Target, a flavin reductase family protein from Bacteroidales: MKQIEPSEFKENIFETIGKEWMLITGGTKECFNMMTASWGGIGWLWNKPVAFIFVRPERYTYEFLKKNRKLSLSFLGKEEEARKIYTLCGSKSGRDLDKVKESGLKPVFTETDGITYEQARMTLECQQLYEGEMRESDFLDPEILKNWYGEKKGNLHKVIVAEIEHIWINE

Starting binder, a nanobody: QVQLVETGGGLVQPGGSLRLSCTASGFTVEYYDPTWYRQAPGKQRELVAVIMAMDGNTNYTDSVRGRFTISRDNTKNMVYLQMNSLKPEDTAVYYCNVRYLDSWGQGTQVTVSS

Computed backbone of the complex, before any changes:
């Protein structure tokens, strides 16, 4: 893996997050968990390169994110092998099965104790700065609540802003 | 190669029903978010319905909610759109896709007219 600077980051986030998707990994190298996400963002806030991630509180990975500020965003590419991994890690809970074993993910640790995978083409190694929560009263467009939250759809997302400390490329 | 073939369109009276089918080849529908889009003459292509692959949740544009149902058959690699209570404003060419692919089929024409 090689590190790049934020100025060399040239991803179209609408493609890279919205179509390729990503894994969110939380925890330590002794005990970690991951989940698939297709919603998020990259930006500049508090004079830092940041990731914006959204996690429903019922996801097992959220328990890991609460206990350890470190997290990683791993991008597995667009091949069908990656799509199989994303589907499993998004639809199954690490409470119920060993996702690493079942998906065939091969964990790799960065020199700064980040957690990623051999299958990842790119990893954003991050440190959480802020956690907020969406509230029903804050939605200016009520159709969003109707479409994405509530009975059978899930709880309101936690909003996490995390500093991007390292960008790893695996090519 | 990746192909999407839409069928099941036709001419129908207001209040009628149609079921659209989409045969996908060259990729596995199960690993993507199946979608239906439509394009009326002189308008932009708009999203009609989606299935989120990760949790199976469905979402619809407001004008069709409660009348249209998206579904899939992963064993046949197919996507469906059941259209009930059709209105003249539903007249369009309908396309299936997944949110990852930039390839389009020819679509299937739906015309709702007396």

The target site includes a helical stretch bearing Glu80, Arg83, Lys84 and Thr87, a charged patch around Glu15 and Lys19, and a region around Asn147, Trp148 and Lys153. Numbering is sequential along each chain, with no antibody scheme. All structures and binding effects here are predicted, not measured. Each variant is built on the best design so far, called the reference, and compared with it.

## Variant 1

The binder's Asp102, in CDR3, forms a salt bridge with target Lys19. What does the longer acid of Asp102Glu do?

Result: Computed binding is about unchanged, and the edit is not kept. Glu102 finds no lasting contact, suggesting that the bridge contributes little.

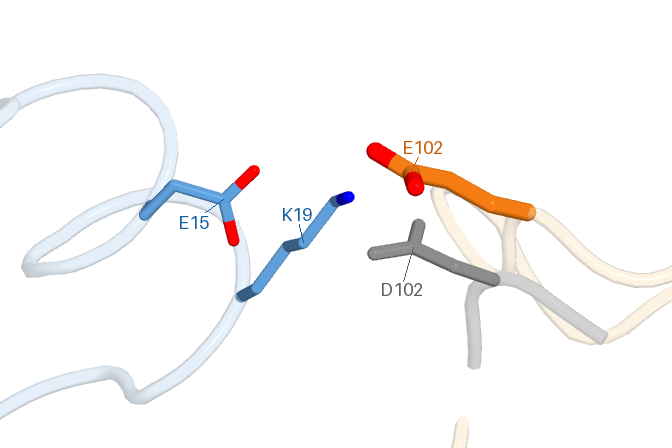
Asp102Glu, with the old side chain gray, the new one orange, and target Glu15 and Lys19 blue. Each close-up shows one of several predicted models, with close polar atoms joined by dashes; only those that persist from model to model count as bonds in the text.

## Variant 2

In CDR1, Tyr31 lies against target Arg83, Lys84 and Thr87, its backbone hydrogen-bonded to Arg83. How does Tyr31Met fare?

Result: Computed binding goes down sharply, so tyrosine stays. No reliable pose emerges; a flexible chain may be a poor substitute for the flat ring.

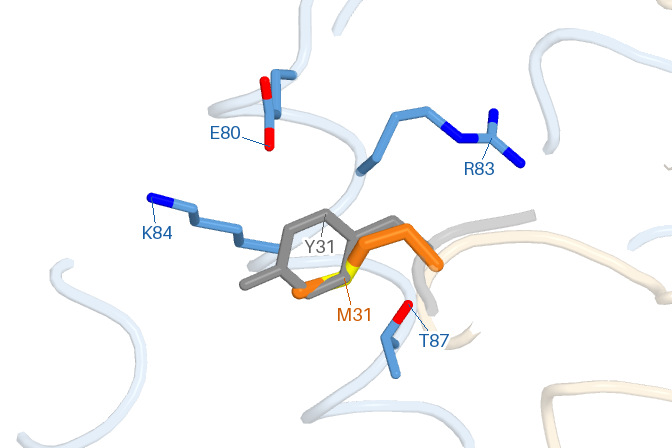
Tyr31Met beside target Glu80, Arg83, Lys84 and Thr87.

## Variant 3

Neighbouring Tyr32 rests on target Arg83. What happens when Tyr32Phe removes its hydroxyl?

Result: Computed binding goes down, and the reference stands. Phe32 still meets Arg83, but binder Thr28 loses its backbone hydrogen bond to target Glu80. The hydroxyl may help position CDR1.

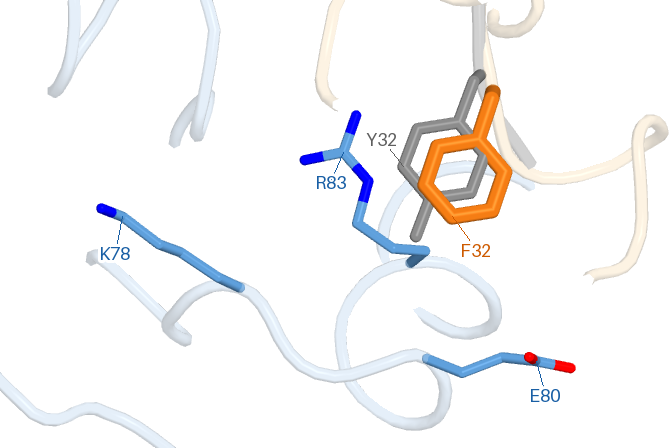
Tyr32Phe with target Lys78, Glu80 and Arg83.

## Variant 4

Asp102Trp replaces the acid paired with target Lys19 with a large aromatic group. What follows?

Result: Computed binding goes down, so aspartate remains. Trp102 touches target Glu15, while binder Asp33 leaves target Trp21. Since glutamate loses the bridge harmlessly, bulk is the likelier problem.

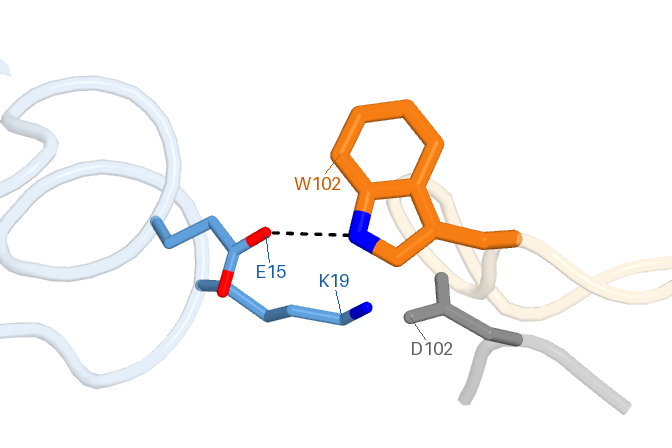
Asp102Trp near target Glu15 and Lys19.

## Variant 5

Asn59, in CDR2, sits against target Asn147 and Trp148. What comes of constraining its backbone with Asn59Pro?

Result: Computed binding goes up, making this the reference. Pro59 keeps both contacts. The backbones of binder Tyr60 and Asp62 gain hydrogen bonds to target Asn147 and Glu143, although binder Thr58 loses one to target Lys153. The segment probably settles more favorably overall.

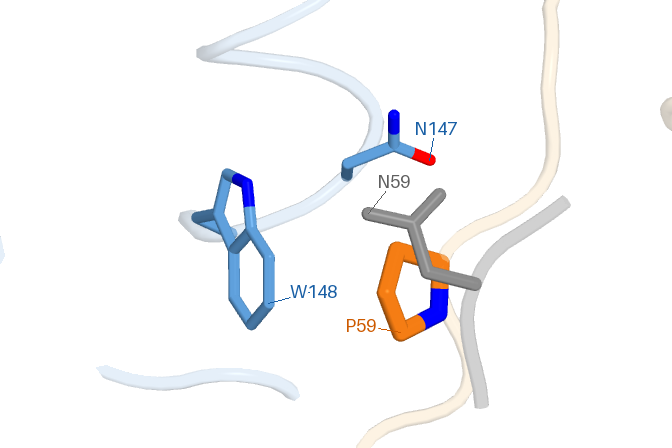
Asn59Pro beside target Asn147 and Trp148.

## Variant 6

Binder Tyr31 now touches target Glu80 as well as Arg83, Lys84 and Thr87. How does the positive charge of Tyr31Arg fare?

Result: Computed binding goes down steeply, and the edit is dropped. The pose is uncertain; losing the ring and repelling Arg83 and Lys84 could both contribute.

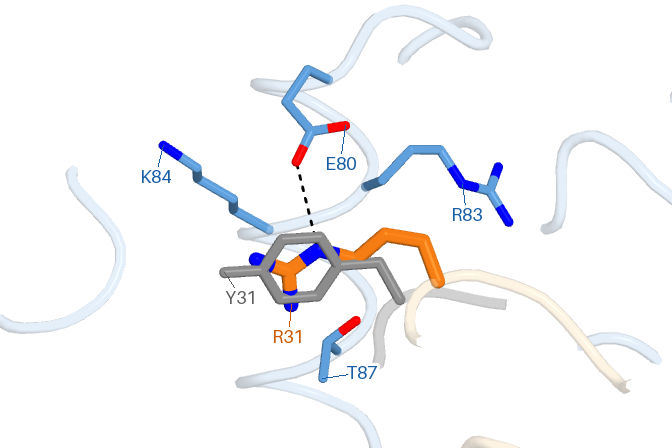
Tyr31Arg with target Glu80, Arg83, Lys84 and Thr87.

## Variant 7

Leu101, in CDR3, has no consistent target contact. Does Leu101Phe matter?

Result: Computed binding goes up, and the edit is kept. Phe101 has no stable partner either. Binder Tyr100 trades target Trp21 for Arg83, and binder Asp62 loses its bond to target Glu143. These contacts do not clearly explain the gain.

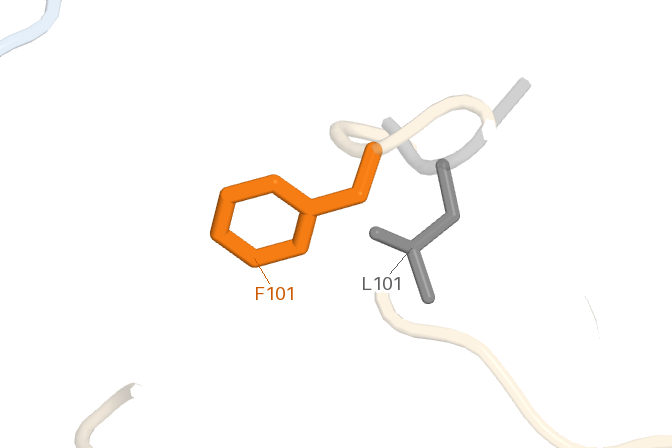
Leu101Phe, with no target residue close enough to draw.

## Variant 8

Binder Pro59 contacts target Asn147 and Trp148. What happens when Pro59Gly removes its ring?

Result: Computed binding goes up, and glycine joins the reference. Gly59 only grazes those residues, but binder Val50 reaches target Trp148, binder Met52 reaches target Trp39, and the Thr58 bond to target Lys153 returns. With both proline and glycine ahead of asparagine, how the neighbours settle seems more important than rigidity.

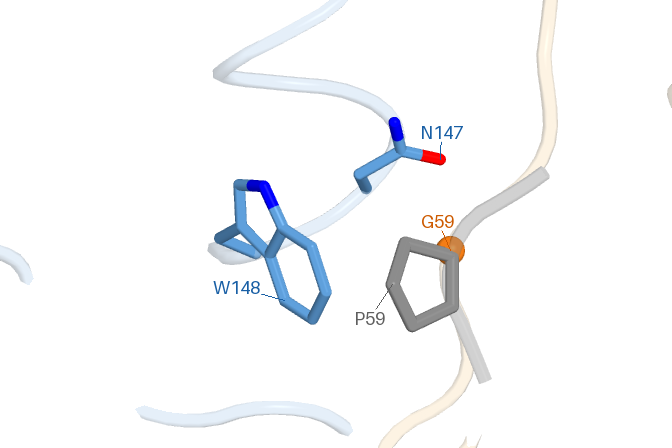
Pro59Gly beside target Asn147 and Trp148.

## Variant 9

In CDR3, Tyr100 touches target Lys19, Lys78 and Arg83 and hydrogen-bonds to the Lys78 backbone. What does Tyr100Ala do?

Result: Computed binding holds about level, and the reference stays. Ala100 merely brushes Lys19, while binder Asp33 gains contact with target Trp21, perhaps offsetting the missing ring.

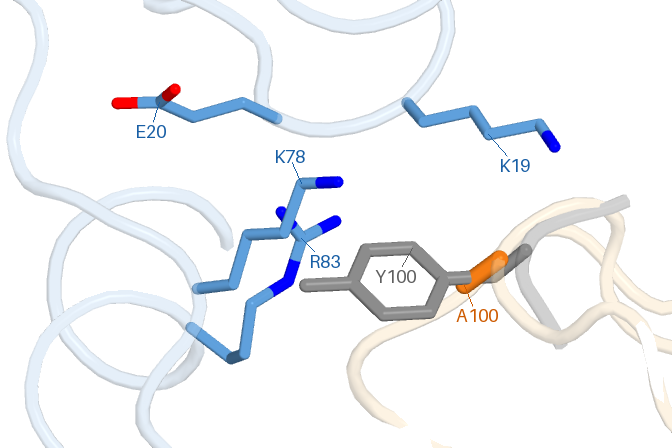
Tyr100Ala with target Lys19, Lys78 and Arg83.

## Variant 10

In CDR2, Met52 lies against target Trp39 and Trp148. Binder Asn57 touches target Trp148 and Lys153, hydrogen-bonding to the latter's backbone. What do Met52Ser and Asn57Ser do together?

Result: Computed binding goes down a long way, and neither is kept. Ser52 has no steady partner, and Ser57 hardly reaches Trp148 or Lys153. Uncovering the tryptophans is a plausible cause, though the edits' effects cannot be separated.

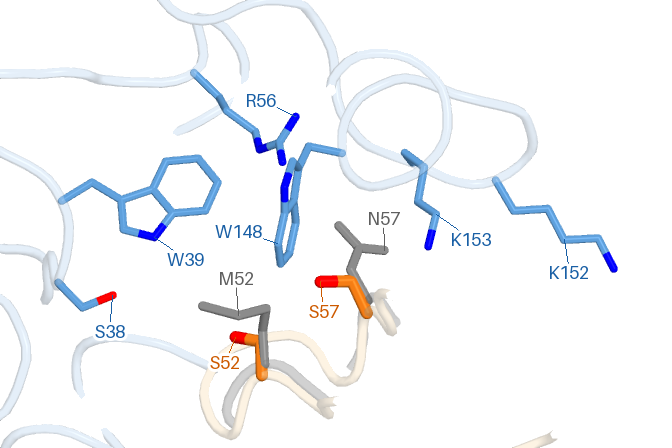
Met52Ser and Asn57Ser near target Trp39, Trp148 and Lys153.

## Variant 11

Binder Tyr31 covers the target's Glu80 to Thr87 stretch, and Tyr32 shares its contact with target Arg83. How do the branched replacements Tyr31Thr and Tyr32Ile fare?

Result: Computed binding goes down heavily, so both tyrosines stay. The model gives no dependable pose. Losing both rings probably weakens packing, with each edit's share unknown.

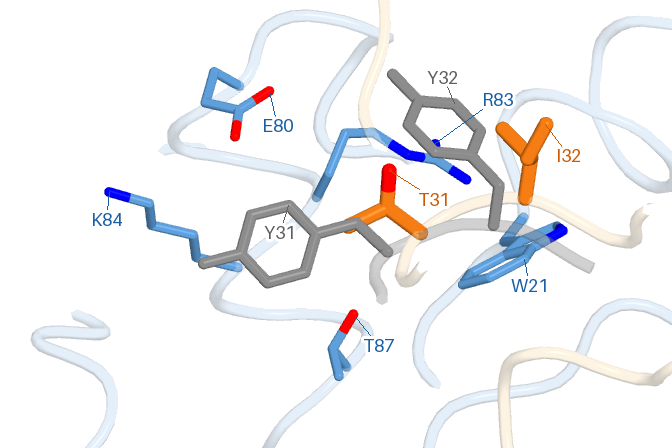
Tyr31Thr and Tyr32Ile with target Glu80, Arg83, Lys84 and Thr87.

## Variant 12

Arg99, in CDR3, only skims target Lys19. What does the uncharged ring of Arg99Phe bring?

Result: Computed binding hardly moves, and arginine stays. Phe99 contacts target Phe14, Glu15, Gly18 and Lys19, but binder Tyr100 releases target Lys19 and Lys78. Gains and losses may cancel.

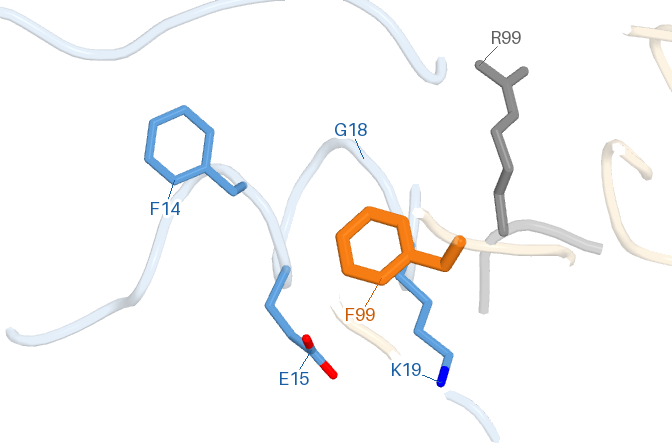
Arg99Phe beside target Phe14, Glu15, Gly18 and Lys19.

## Variant 13

Binder Tyr31 lies along the target helix, bonded to its Arg83, while binder Asn57 meets target Trp148 and Lys153. What follows from Tyr31Trp with Asn57His?

Result: Computed binding goes down sharply, and both are dropped. Trp31 keeps the packing but lacks the backbone bond. His57 holds Lys153 but not Trp148, and binder Thr58 loses its Lys153 bond. Either larger side chain may displace its loop.

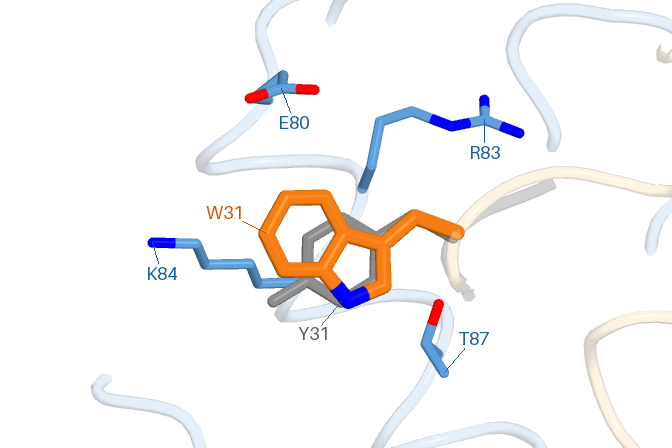
Tyr31Trp with target Glu80, Arg83, Lys84 and Thr87.

## Variant 14

Starting from those same contacts at the target helix, Trp148 and Lys153, how do Tyr31His and Asn57Asp compare?

Result: Computed binding goes down, leaving the reference in place. His31 hydrogen-bonds to target Arg83 and Thr87 but misses Glu80. Asp57 keeps Trp148 and forms a salt bridge with target Arg56, but leaves Lys153. The new polar contacts apparently fail to repay the losses; either edit could be responsible.

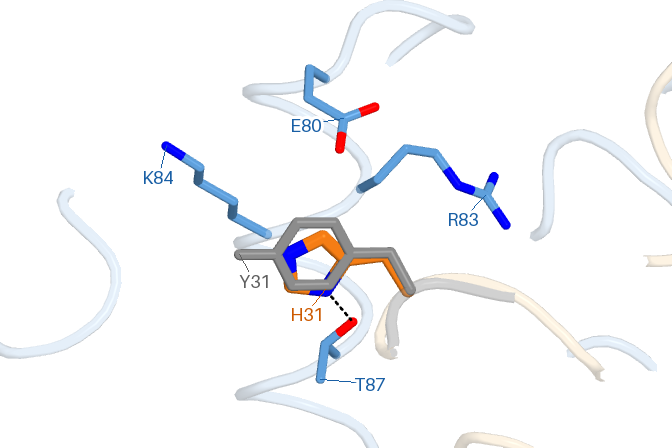
Tyr31His beside target Glu80, Arg83, Lys84 and Thr87.

## Variant 15

Binder Tyr32 touches target Arg83, and binder Tyr100 spans target Lys19, Lys78 and Arg83. What do Tyr32Trp and Tyr100Ser do together?

Result: Computed binding goes up, and both enter the reference. Trp32 covers Lys78 and Arg83, while Ser100 hydrogen-bonds to target Glu15. Binder Asn97 and Val98 gain hydrogen bonds to target Lys19. The broader ring may take over the packing as CDR3 resettles, but neither edit can be credited alone.

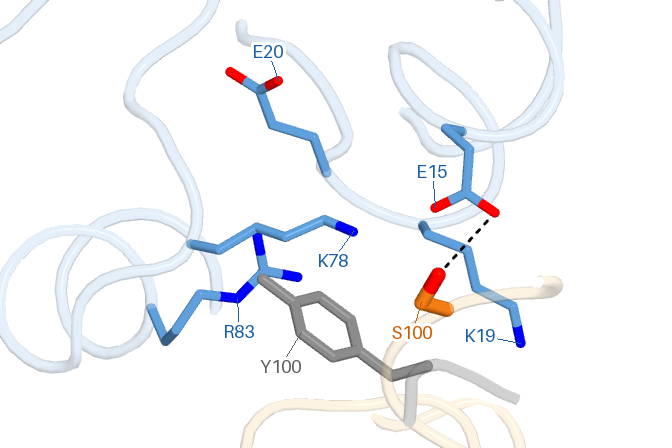
Tyr100Ser with target Glu15, Lys19, Lys78 and Arg83.

## Variant 16

The backbone of binder Arg99 now hydrogen-bonds to target Lys78. What does reversing its charge with Arg99Glu do?

Result: Computed binding goes down steeply, so arginine remains. Glu99 scarcely reaches target Lys19, binder Asn97 and Val98 lose their bonds to it, and binder Thr28 loses its backbone bond to target Glu80. Since phenylalanine is tolerated in an earlier reference, the added negative charge may be what unsettles the loop.

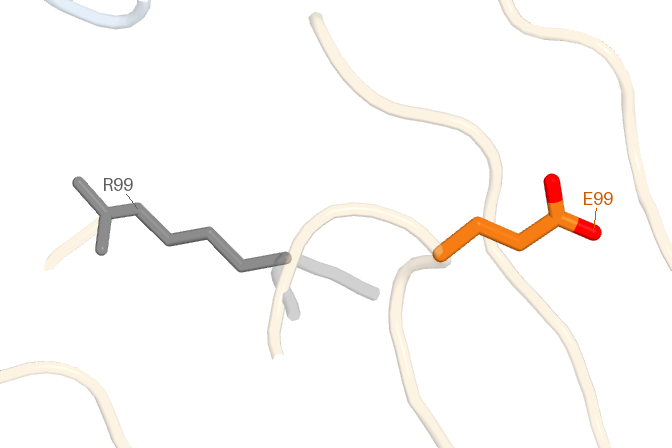
Arg99Glu, with the old binder overlaid on the new pose and no target residue near enough to draw.

## Variant 17

Binder Tyr31 still contacts target Glu80, Arg83, Lys84 and Thr87. How does the aliphatic replacement Tyr31Ile fare?

Result: Computed binding goes down greatly, and tyrosine stays. Ile31 makes no lasting contact, suggesting that hydrophobicity cannot replace the ring's shape and reach.

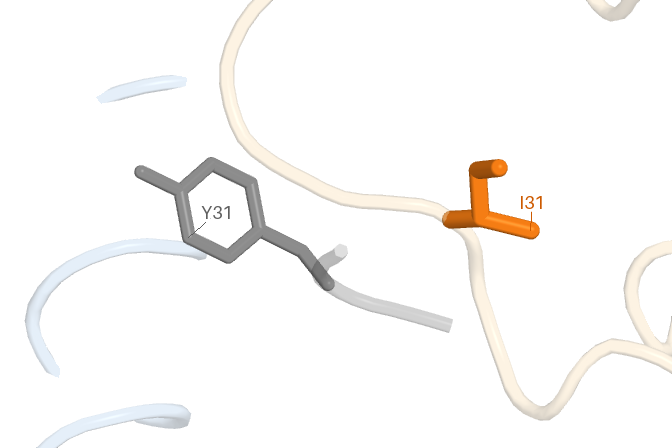
Tyr31Ile, with the old binder overlaid on the new pose and no target residue within drawing range.

## Variant 18

Thr28, in CDR1, hydrogen-bonds to target Glu80 through both backbone and side chain. What does Thr28Ala change?

Result: Computed binding stays about the same, and the edit is not adopted. Ala28 has no steady contact, so these bonds seem dispensable, perhaps because water can replace them.

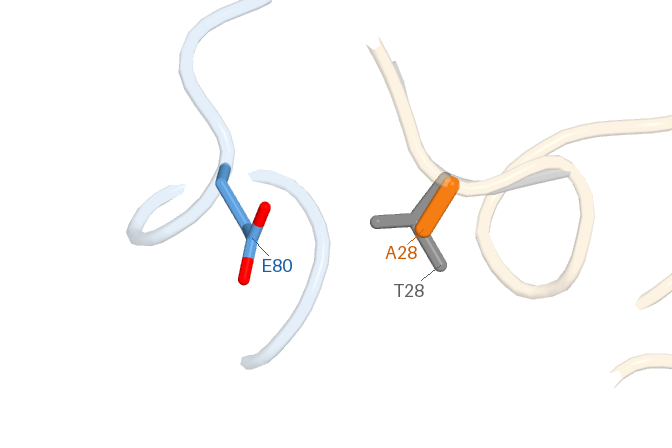
Thr28Ala beside target Glu80.

## What the target wants

The best design is variant 15, carrying Tyr32Trp, Asn59Gly, Tyr100Ser and Leu101Phe. Its computed binding is far above that of the start, and its interface is predicted with confidence.

Final binder: QVQLVETGGGLVQPGGSLRLSCTASGFTVEYWDPTWYRQAPGKQRELVAVIMAMDGNTGYTDSVRGRFTISRDNTKNMVYLQMNSLKPEDTAVYYCNVRSFDSWGQGTQVTVSS

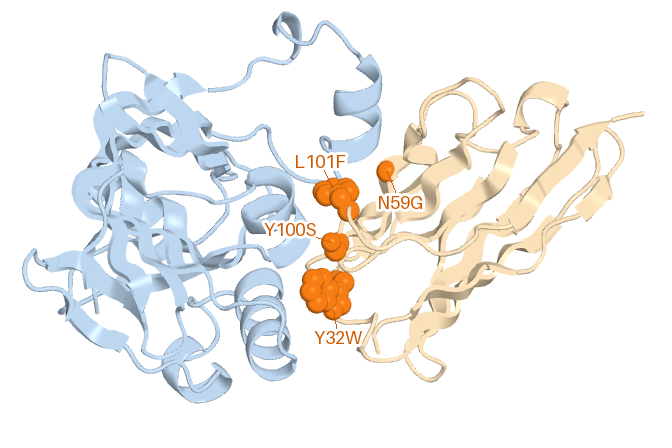
The final complex, with the target pale blue, the binder pale orange and the changed side chains as orange spheres.

In CDR1, the predictions favor tyrosine at 31, lying along the target helix, and an aromatic with a polar group at 32, against target Arg83. Flat rings suit the long stems of arginine and lysine. In CDR2, they favor hydrophobic Val50 and Met52 against target Trp148, Asn57 at the target's Lys153 backbone, and glycine at 59.

In CDR3, they favor Phe101, which in the final model contacts target Phe14, Glu15 and Lys19, and a small polar Ser100 when paired with Trp32. The binder's Thr28 bonds and its original Asp102 salt bridge appear optional.

The predictions argue against replacing binder Tyr31, using phenylalanine at 32, shrinking 52 and 57 together, or placing glutamate at 99 or tryptophan at 102.